Target (DUF7513 domain-containing protein, Halogeometricum borinquense): MSLLEKYLAGFQLRSRKPTFEPGTRVSVFITGQDGTDLVARVGDSKIRITDAPVEYLNDRVLVEIDEFDDNDHVAEGTFIEKVGESSF

Starting design (71-residue minibinder): DQQPLSEERRQQLEIFIMNAFYILEDYIDKGDKAAAQNMLDYALKFMKEEGVFDEEFKEYLEEVREKIAAL

Structure prediction before any mutation:
């Protein structure tokens, strides 16, 4: 079994479920929308972002983590500011 | 820039990189070749500038490049 097969079988980047500590700030691209909240996916974890304008979909934003649910790997975060545009 | 990355800074950079690769793979799934290539270029430049590029990404990136080229 090659190193490539071991790496892909693990899919370490995509299968990781990073955790988020309340009170920290992270910078992410917003990847989708769920109701009135925007969503950023990080590996197999998700940040649900409140108070973000919907026009910032696909933009890079700064989010403060308010809560993290370690059962579902979903963080609740509050939009702070836009820090970059989508250029792709 | 000459300073070793702190564990906290490295974790923050990995979070952003994992977020960027999610978007890249979504563009590949949608068949949007130009957007996928742009996102890959952005992520590679970011990883090299931040000093987090690692040999373990090399084979994953080769597979991603092949998928984009096939679009």
């Amino acid at each position: 079994m090659s190193l490539l097969e071991k790496y892909l079988a693990g899919f370490q980047l995509r299968s990781r479920k990073p955790t988020f500590e309340p009170g920290t700030r992270v910078s992410v691209f917003i990847t989708g929308q769920d109701g009135t909240d925007l969503v950023a996916r990080v590996g197999d974890s998700k940040i649900r972002i409140t108070d973000a304008p919907v026009e910032y979909l696909n933009d890079r934003v700064l989010v403060e983590i308010d809560e993290f649910d370690d059962n579902d790997h979903v963080a609740e975060g509050t939009f702070i500011e836009k820090v970059g545009e989508s250029s792709f | 820039d000459q300073q070793p990355l702190s564990e906290e800074r490295r974790q923050q950079l990995e979070i952003f990189i994992m977020n960027a690769f999610y978007i890249l793979e979504d563009y590949i799934d949608k068949g949007d070749k130009a957007a996928a290539q742009n996102m890959l270029d952005y992520a590679l430049k970011f990883m090299k500038e931040e000093g987090v590029f690692d040999e373990e990404f090399k084979e994953y990136l080769e597979e991603v490049r092949e998928k984009i080229a096939a679009l």

The site centered on target strands bearing Phe29, Arg41, Val42 and Arg60, flanked by a loop running from Leu13 to Phe20. The binder's first helix made most of the contacts, while its second reached target Phe29, Arg60 and Phe88 and its third met target Leu13. All structures and outcomes described here were computed, and none was measured in a laboratory. Each candidate was built on, and compared with, the best design up to that point, termed the template.

Candidate 1 carried N19Y and Y60R. Binder Asn19 had hydrogen-bonded to the backbone of target Phe29 and Arg41, and binder Tyr60 had rested on target Leu13. The predicted interface was far weaker. No reliable binding mode emerged. A tyrosine probably could not reproduce the compact amide's backbone bonds, although the arginine may also have contributed.

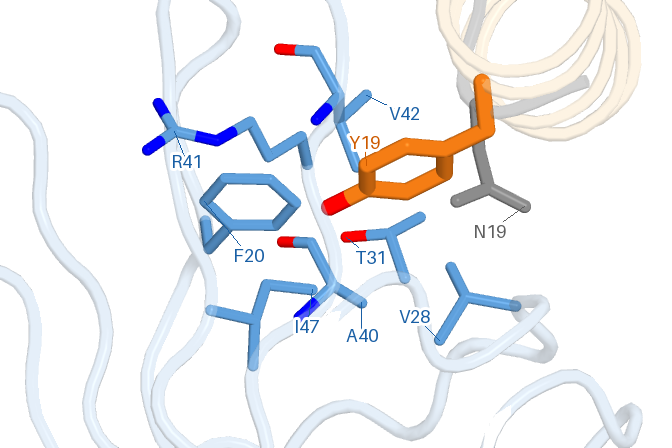
N19Y laid onto the template's pose near target Val28, Arg41 and Val42, with the old side chain gray, the new one orange and target residues blue. Only one of the repeated predictions is pictured each time, with dashes for its possible hydrogen bonds; a bond that most other predictions lack is treated as absent in the text.

Candidate 2 combined F16L and A35L. Binder Phe16 had lain against target Phe29 and Arg60, whereas binder Ala35 had no consistent partner. The mutations loosened the predicted hold on the target, and the binder's placement became uncertain. Leucine lacks a flat face to set against an aromatic ring or a guanidinium group, which may explain the loss.

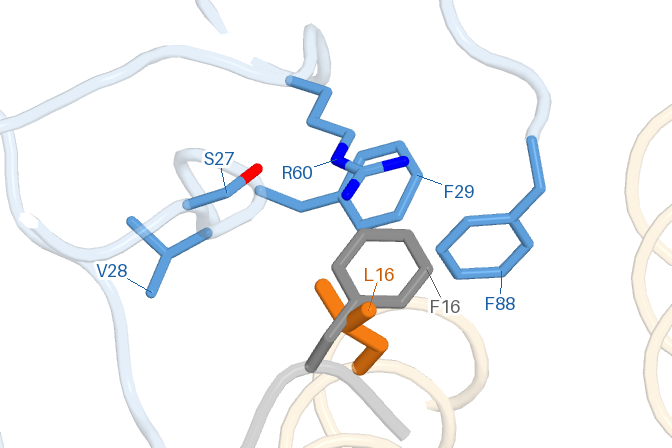
F16L beside target Phe29 and Arg60.

Candidate 3 introduced N19V, Y27E and E59D. Besides the backbone-bonding Asn19, these replaced binder Tyr27, which had touched target Phe88, and Glu59, which lacked a lasting contact. Predicted binding fell sharply, and no dependable complex was obtained. Valine is close to asparagine in size but has no side-chain donor or acceptor, suggesting that position 19 needed hydrogen bonding as well as fit.

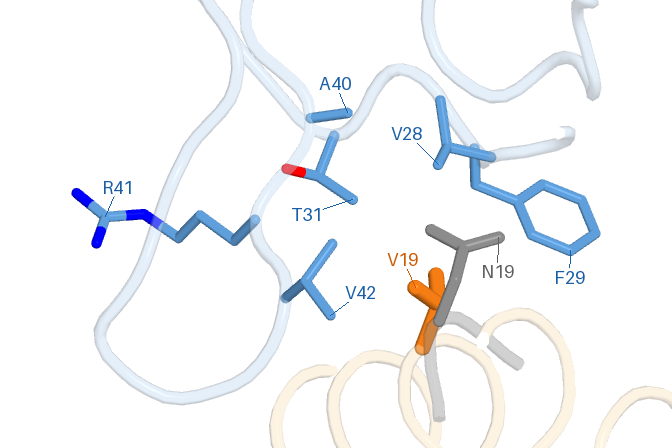
N19V beside target Val28, Phe29 and Arg41.

Candidate 4 made E56D and E59A in the third helix, where neither glutamate had regularly met the target. The variant was predicted to bind about equally well. Binder Asp56 grazed target Gly10, and Ala59 stayed clear. In a shifted pose, binder Tyr22 gained target Leu4 while binder Glu25 lost its salt bridge to target Arg14, so gains and losses may have canceled.

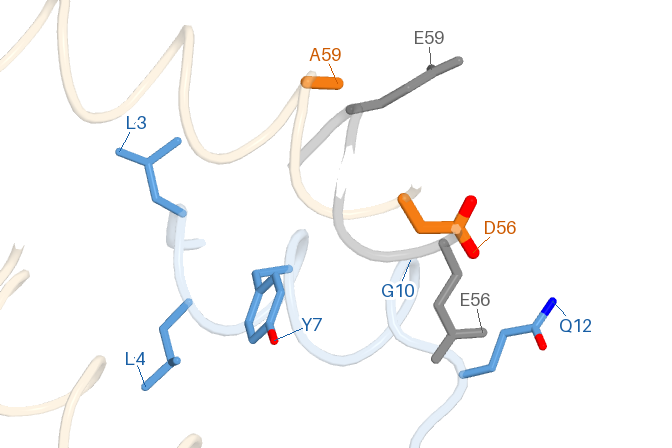
E56D and E59A with target Tyr7, Gly10 and Gln12.

Candidate 5 paired F16L with F57Y. Binder Phe16 had covered target Phe29 and Arg60, and binder Phe57 had adjoined target Leu13. The modelled interface was weaker, with no trustworthy pose. A second decline involving F16L pointed toward the missing ring, although this mutation was never tested alone.

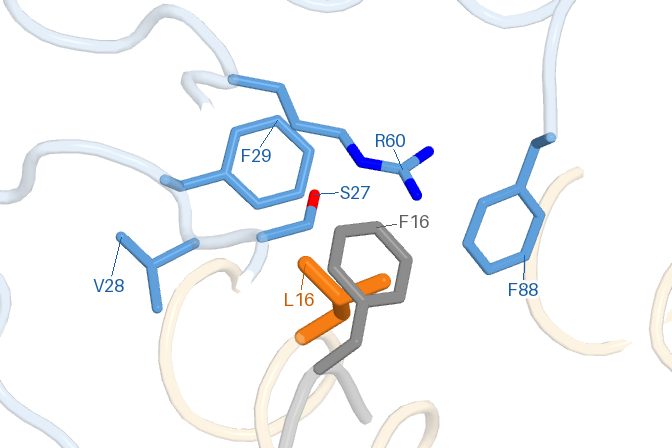
F16L with target Val28, Phe29 and Arg60.

Candidate 6 contained S6T and E25D. Binder Ser6 lay in a loop without a steady partner, and binder Glu25 had formed a salt bridge with target Arg14. The predicted hold became tighter, and both mutations entered the template. Binder Thr6 remained free and Asp25 only brushed target Leu3, but the pose moved so that binder Glu7 paired with target Arg14. The gain may have come from this repositioning, since neither new side chain explained it directly.

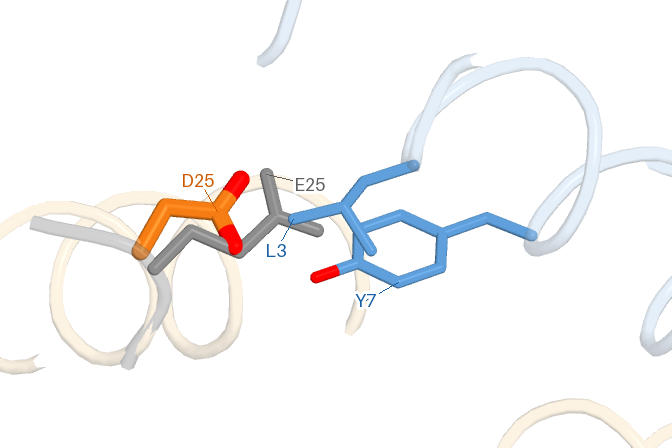
E25D near target Leu3 and Tyr7, with the old binder laid onto the new pose.

Candidate 7 joined N19Y to E63F. In the new template, binder Asn19 still bonded to the backbone of target Phe29 and Arg41, and binder Glu63 paired with target Lys6. Computed binding dropped steeply, leaving no credible pose. The lost salt bridge may have mattered, but every replacement of Asn19 had now accompanied a large decline, consistent with an anchoring role.

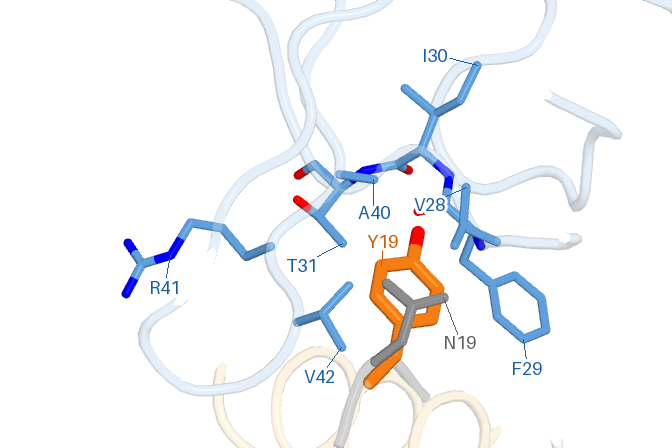
N19Y laid onto the template's pose beside target Phe29, Thr31 and Arg41.

Candidate 8 carried M18W and F21T. Binder Met18 had nestled among target Leu13, Pro18, Val42 and Gly43, and binder Phe21 had leaned on target Tyr7. Binding was expected to be about the same. Binder Trp18 reached target Leu8 and Arg16 and hydrogen-bonded to the backbone of target Ser15, while binder Thr21 made only glancing contacts. Position 18 apparently had room for a large ring, with any benefit perhaps offset by packing lost elsewhere.

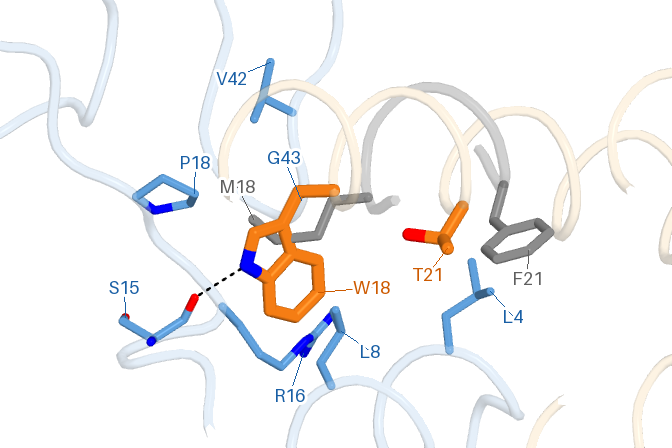
M18W and F21T among target Leu4, Ser15, Arg16, Pro18 and Val42.

Candidate 9 comprised E14K and K67S. Binder Glu14 had touched target Leu13 and formed a salt bridge with target Arg14; binder Lys67 had merely skimmed target Leu3. The interface was predicted to weaken. The pose shifted and binder Lys14 found no stable partner, while Ser67 remained marginal. Placing a positive charge beside this arginine-bearing loop was the likelier cause.

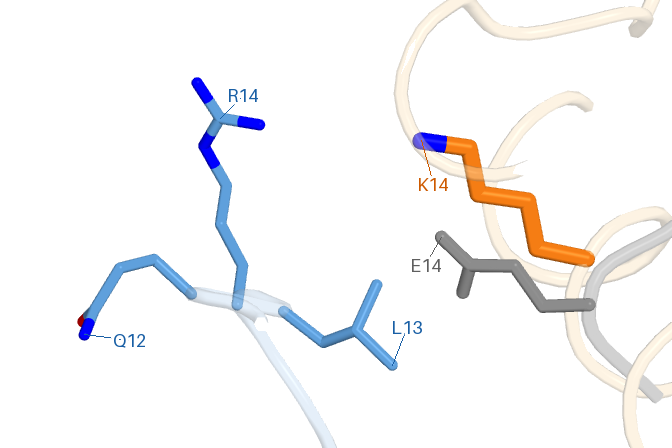
E14K beside target Gln12, Leu13 and Arg14.

Candidate 10 brought together F21L and D54S. Binder Phe21 had contacted target Tyr7, and the binder's loop residue Asp54 had just reached target Gly10. The modelled hold stayed essentially as it was. After a shift in pose, binder Leu21 settled on target Leu4 and Ser54 had no regular contact. As with threonine earlier, the result suggested that the ring at position 21 was dispensable.

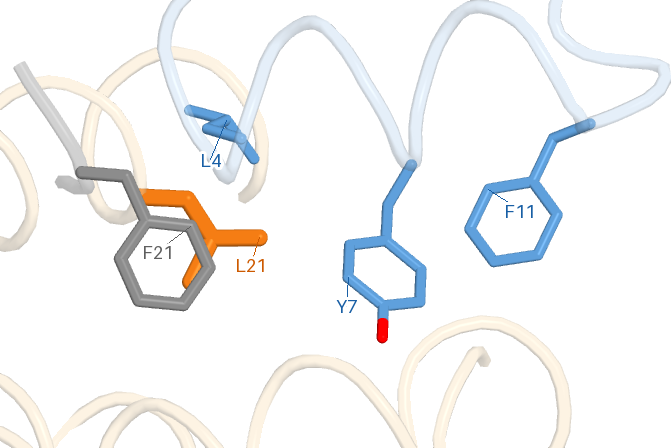
F21L with target Leu4, Tyr7 and Phe11.

Candidate 11 introduced D54Q, E56Q and E63Y. Binder Asp54 and Glu56 had lightly touched target Gly10, and binder Glu63 had paired with target Lys6. Predicted binding moved downward. Binder Gln54 was unengaged, Gln56 met target Phe11 and Tyr63 met target Leu3, but the salt bridges to target Lys6 and Arg14 made by binder Glu63 and Glu14 disappeared. Removing three acids near a basic stretch of the target plausibly outweighed the new packing.

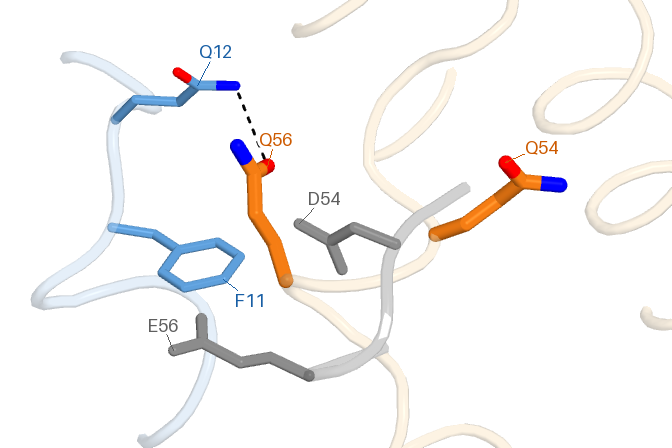
E56Q and D54Q near target Phe11 and Gln12, with the old binder laid onto the new pose.

Candidate 12 combined I15F and Y42H. Binder Ile15 had fitted against target Phe20 and Val42, and binder Tyr42 against target Phe29 and Glu85. The variant was predicted to bind less well. Binder Phe15 added target Val26 and Val28, whereas His42 kept only target Phe29. More neighbors did not guarantee a better fit: the ring at 15 may have been too bulky, or histidine a poor substitute for tyrosine.

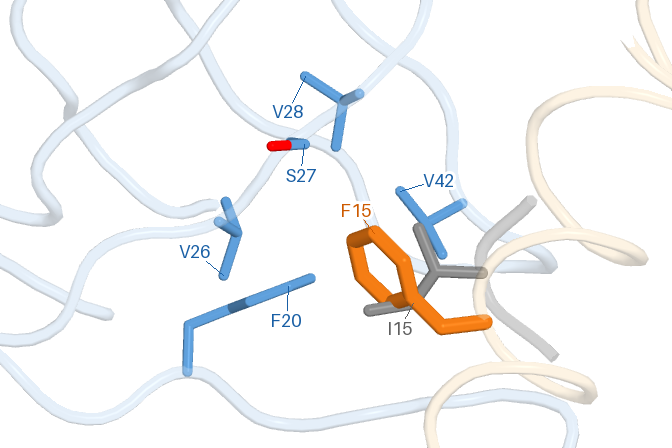
I15F among target Phe20, Val26, Val28 and Val42.

Candidate 13 made R9T and E14D. Binder Arg9 had scarcely reached target Phe88, and binder Glu14 had engaged target Leu13 and Arg14. The computed interface was about as strong as the template's. Binder Thr9 had no steady contact, and Asp14 kept target Leu13 without the salt bridge. Set against the lysine result, this suggested that a negative charge here mattered more than one particular ion pair.

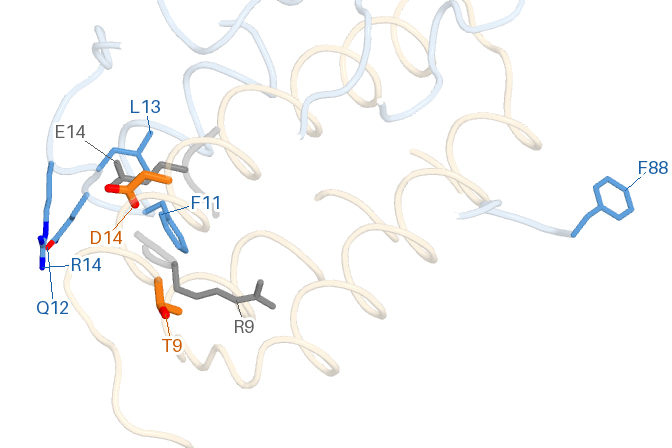
E14D and R9T with target Leu13, Arg14 and Phe88.

Candidate 14 contained Q12I and A20E. Binder Gln12 had hydrogen-bonded to the backbone of target Ser27 and touched target Phe88, while binder Ala20 had sat against target Phe29. The predicted hold loosened. Binder Ile12 kept neither contact. Binder Glu20 gained a salt bridge to target Arg60, but binder Phe16 lost target Phe29, so the longer, charged side chain may have disturbed the aromatic packing.

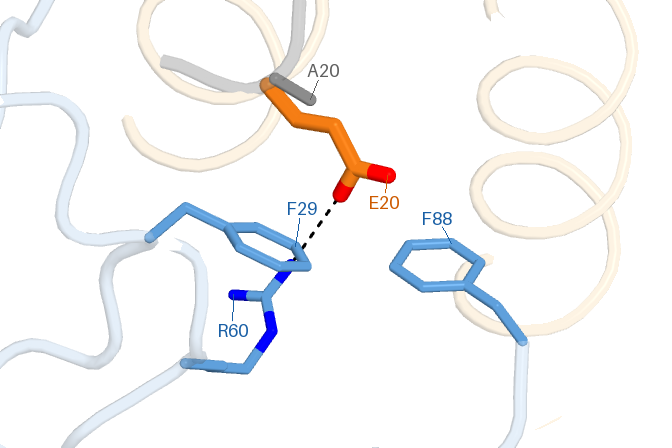
A20E beside target Phe29, Arg60 and Phe88.

Candidate 15 carried E14L, A20E and E56D. Binder Glu14 had engaged target Leu13 and Arg14, Ala20 had abutted target Phe29, and Glu56 had grazed target Gly10. The mutations lowered predicted binding. In an altered pose, binder Leu14 barely met the loop, Asp56 lay on target Gly10 and Phe11, and Glu20 again paired with target Arg60, this time without touching Phe29. That ion pair presumably could not repay the loss of the acid at 14 and the close packing at 20.

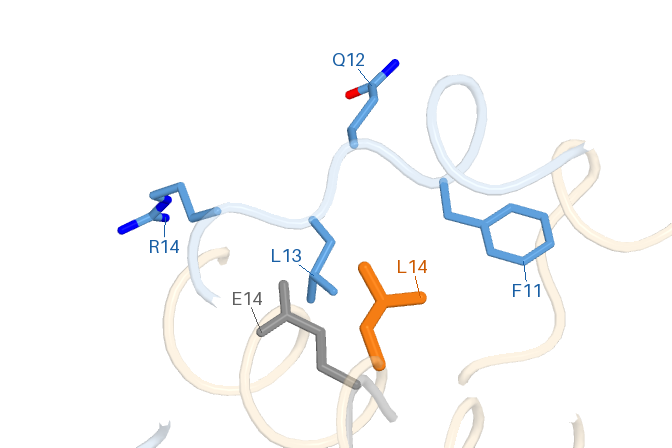
E14L beside target Phe11, Leu13 and Arg14.

Candidate 16 paired F16V with I17Y. Binder Phe16 had rested on target Phe29 and Phe88, and binder Ile17 on target Tyr7 and Phe11. The variant was expected to bind far worse, and no convincing pose was found. Valine, like leucine, probably left the aromatic patch poorly covered, and the larger residue at 17 may have added crowding.

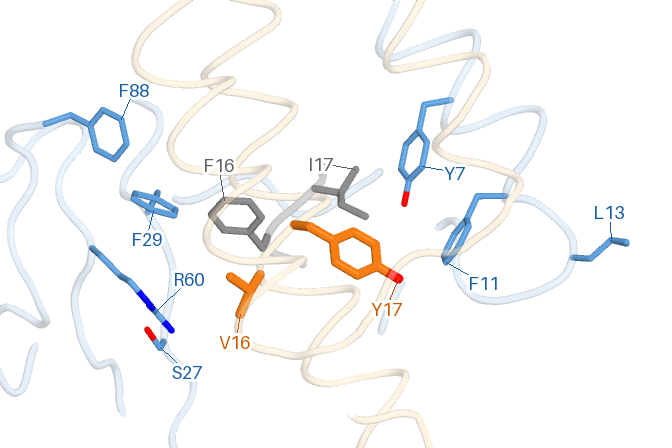
F16V and I17Y with target Tyr7, Phe11, Phe29 and Phe88.

Candidate 17 introduced F21Q, A35K and F46Y. Binder Phe21 had touched target Tyr7, Ala35 had no steady partner, and Phe46 had met target Phe88. The predicted interface was far stronger, and all three mutations passed into the template. Binder Gln21 hydrogen-bonded to the backbone of target Gly10 and lay along target Arg14, while Lys35 remained free and Tyr46 brushed target Arg60. The pose also shifted, pairing binder Glu14 with target Arg16 and bonding binder Tyr22 to the backbone of target Gly43. Glutamine's long polar side chain may have reached backbone that threonine and leucine had not, although its effect was not isolated.

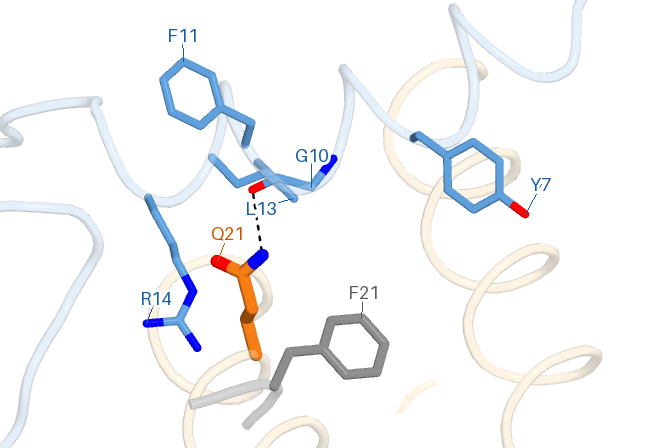
F21Q with target Tyr7, Gly10 and Arg14.

Candidate 18 combined M18Y and F57Y. Binder Met18 had lain among target Leu13, Arg16, Pro18, Val42 and Gly43, and binder Phe57 against target Leu13. The predicted hold tightened, and both mutations were kept. Binder Tyr18 retained most of that packing, hydrogen-bonded to the backbone of target Arg14 and made a backbone-to-backbone bond with target Gly43. Binder Tyr57 stayed on target Leu13, and Gln21 lost its contacts as the pose moved. Tyrosine at 18 plausibly helped by both filling the space and bonding to the loop. The presence of F57Y here also suggested that F16L had driven the decline in candidate 5.

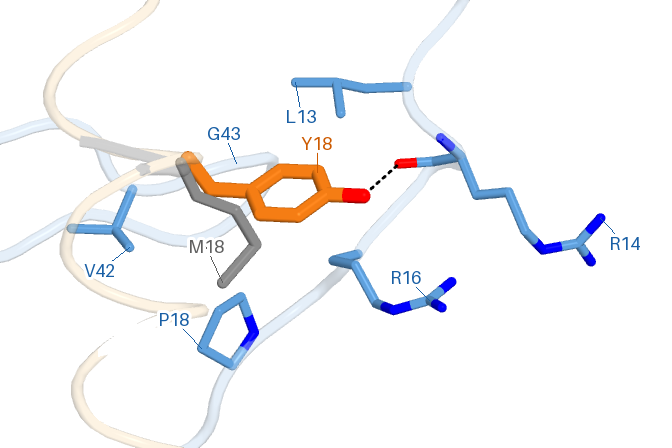
M18Y among target Leu13, Arg14, Arg16, Val42 and Gly43.

Candidate 18 was the best design overall. It carried S6T, M18Y, F21Q, E25D, A35K, F46Y and F57Y, had a confidently modelled interface, and was predicted to bind far better than the starting design.

Final sequence: DQQPLTEERRQQLEIFIYNAQYILDDYIDKGDKAKAQNMLDYALKYMKEEGVFDEEYKEYLEEVREKIAAL

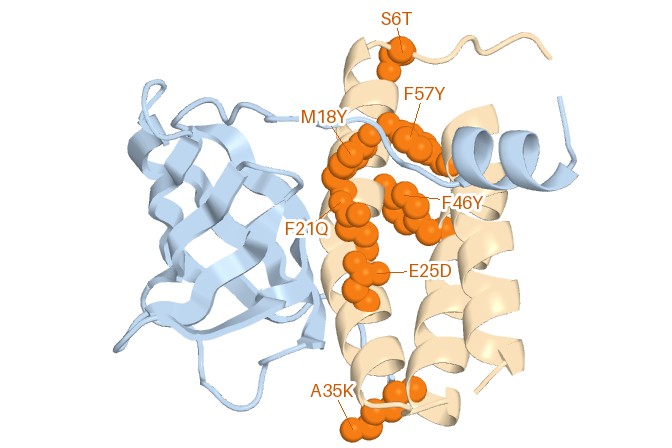
The whole final complex, with the target pale blue, the binder pale orange and side chains that differ from the start as orange spheres.

Taken together, the predictions favored a first helix that combined packing with hydrogen bonds to the target's backbone. At its center were binder Asn19, bonded to target Phe29 and Arg41, and the aromatic ring of binder Phe16, set against target Phe29 and Arg60. Binder Ala20, Ile23, Met39 and Tyr42 completed the cover over target Phe29, and the aliphatic Ile15 met target Phe20 and Val42. Toward the target's loop, the predictions favored tyrosines at binder positions 18 and 22 for backbone bonding, an acid at 14 near target Arg14 and Arg16, and nonpolar surface from binder Ile17, Tyr57 and Tyr60 around target Leu13. Glutamine at 21 accompanied the largest gain, although its contacts did not persist.

The predictions disfavored candidates that replaced Asn19, put an aliphatic residue at 16, placed glutamate at 20 or lysine or leucine at 14, enlarged Ile15 while replacing Tyr42, or removed several acids in and near the third helix. Because mutations always came in groups, these preferences remained inferences, best supported at positions 16 and 19.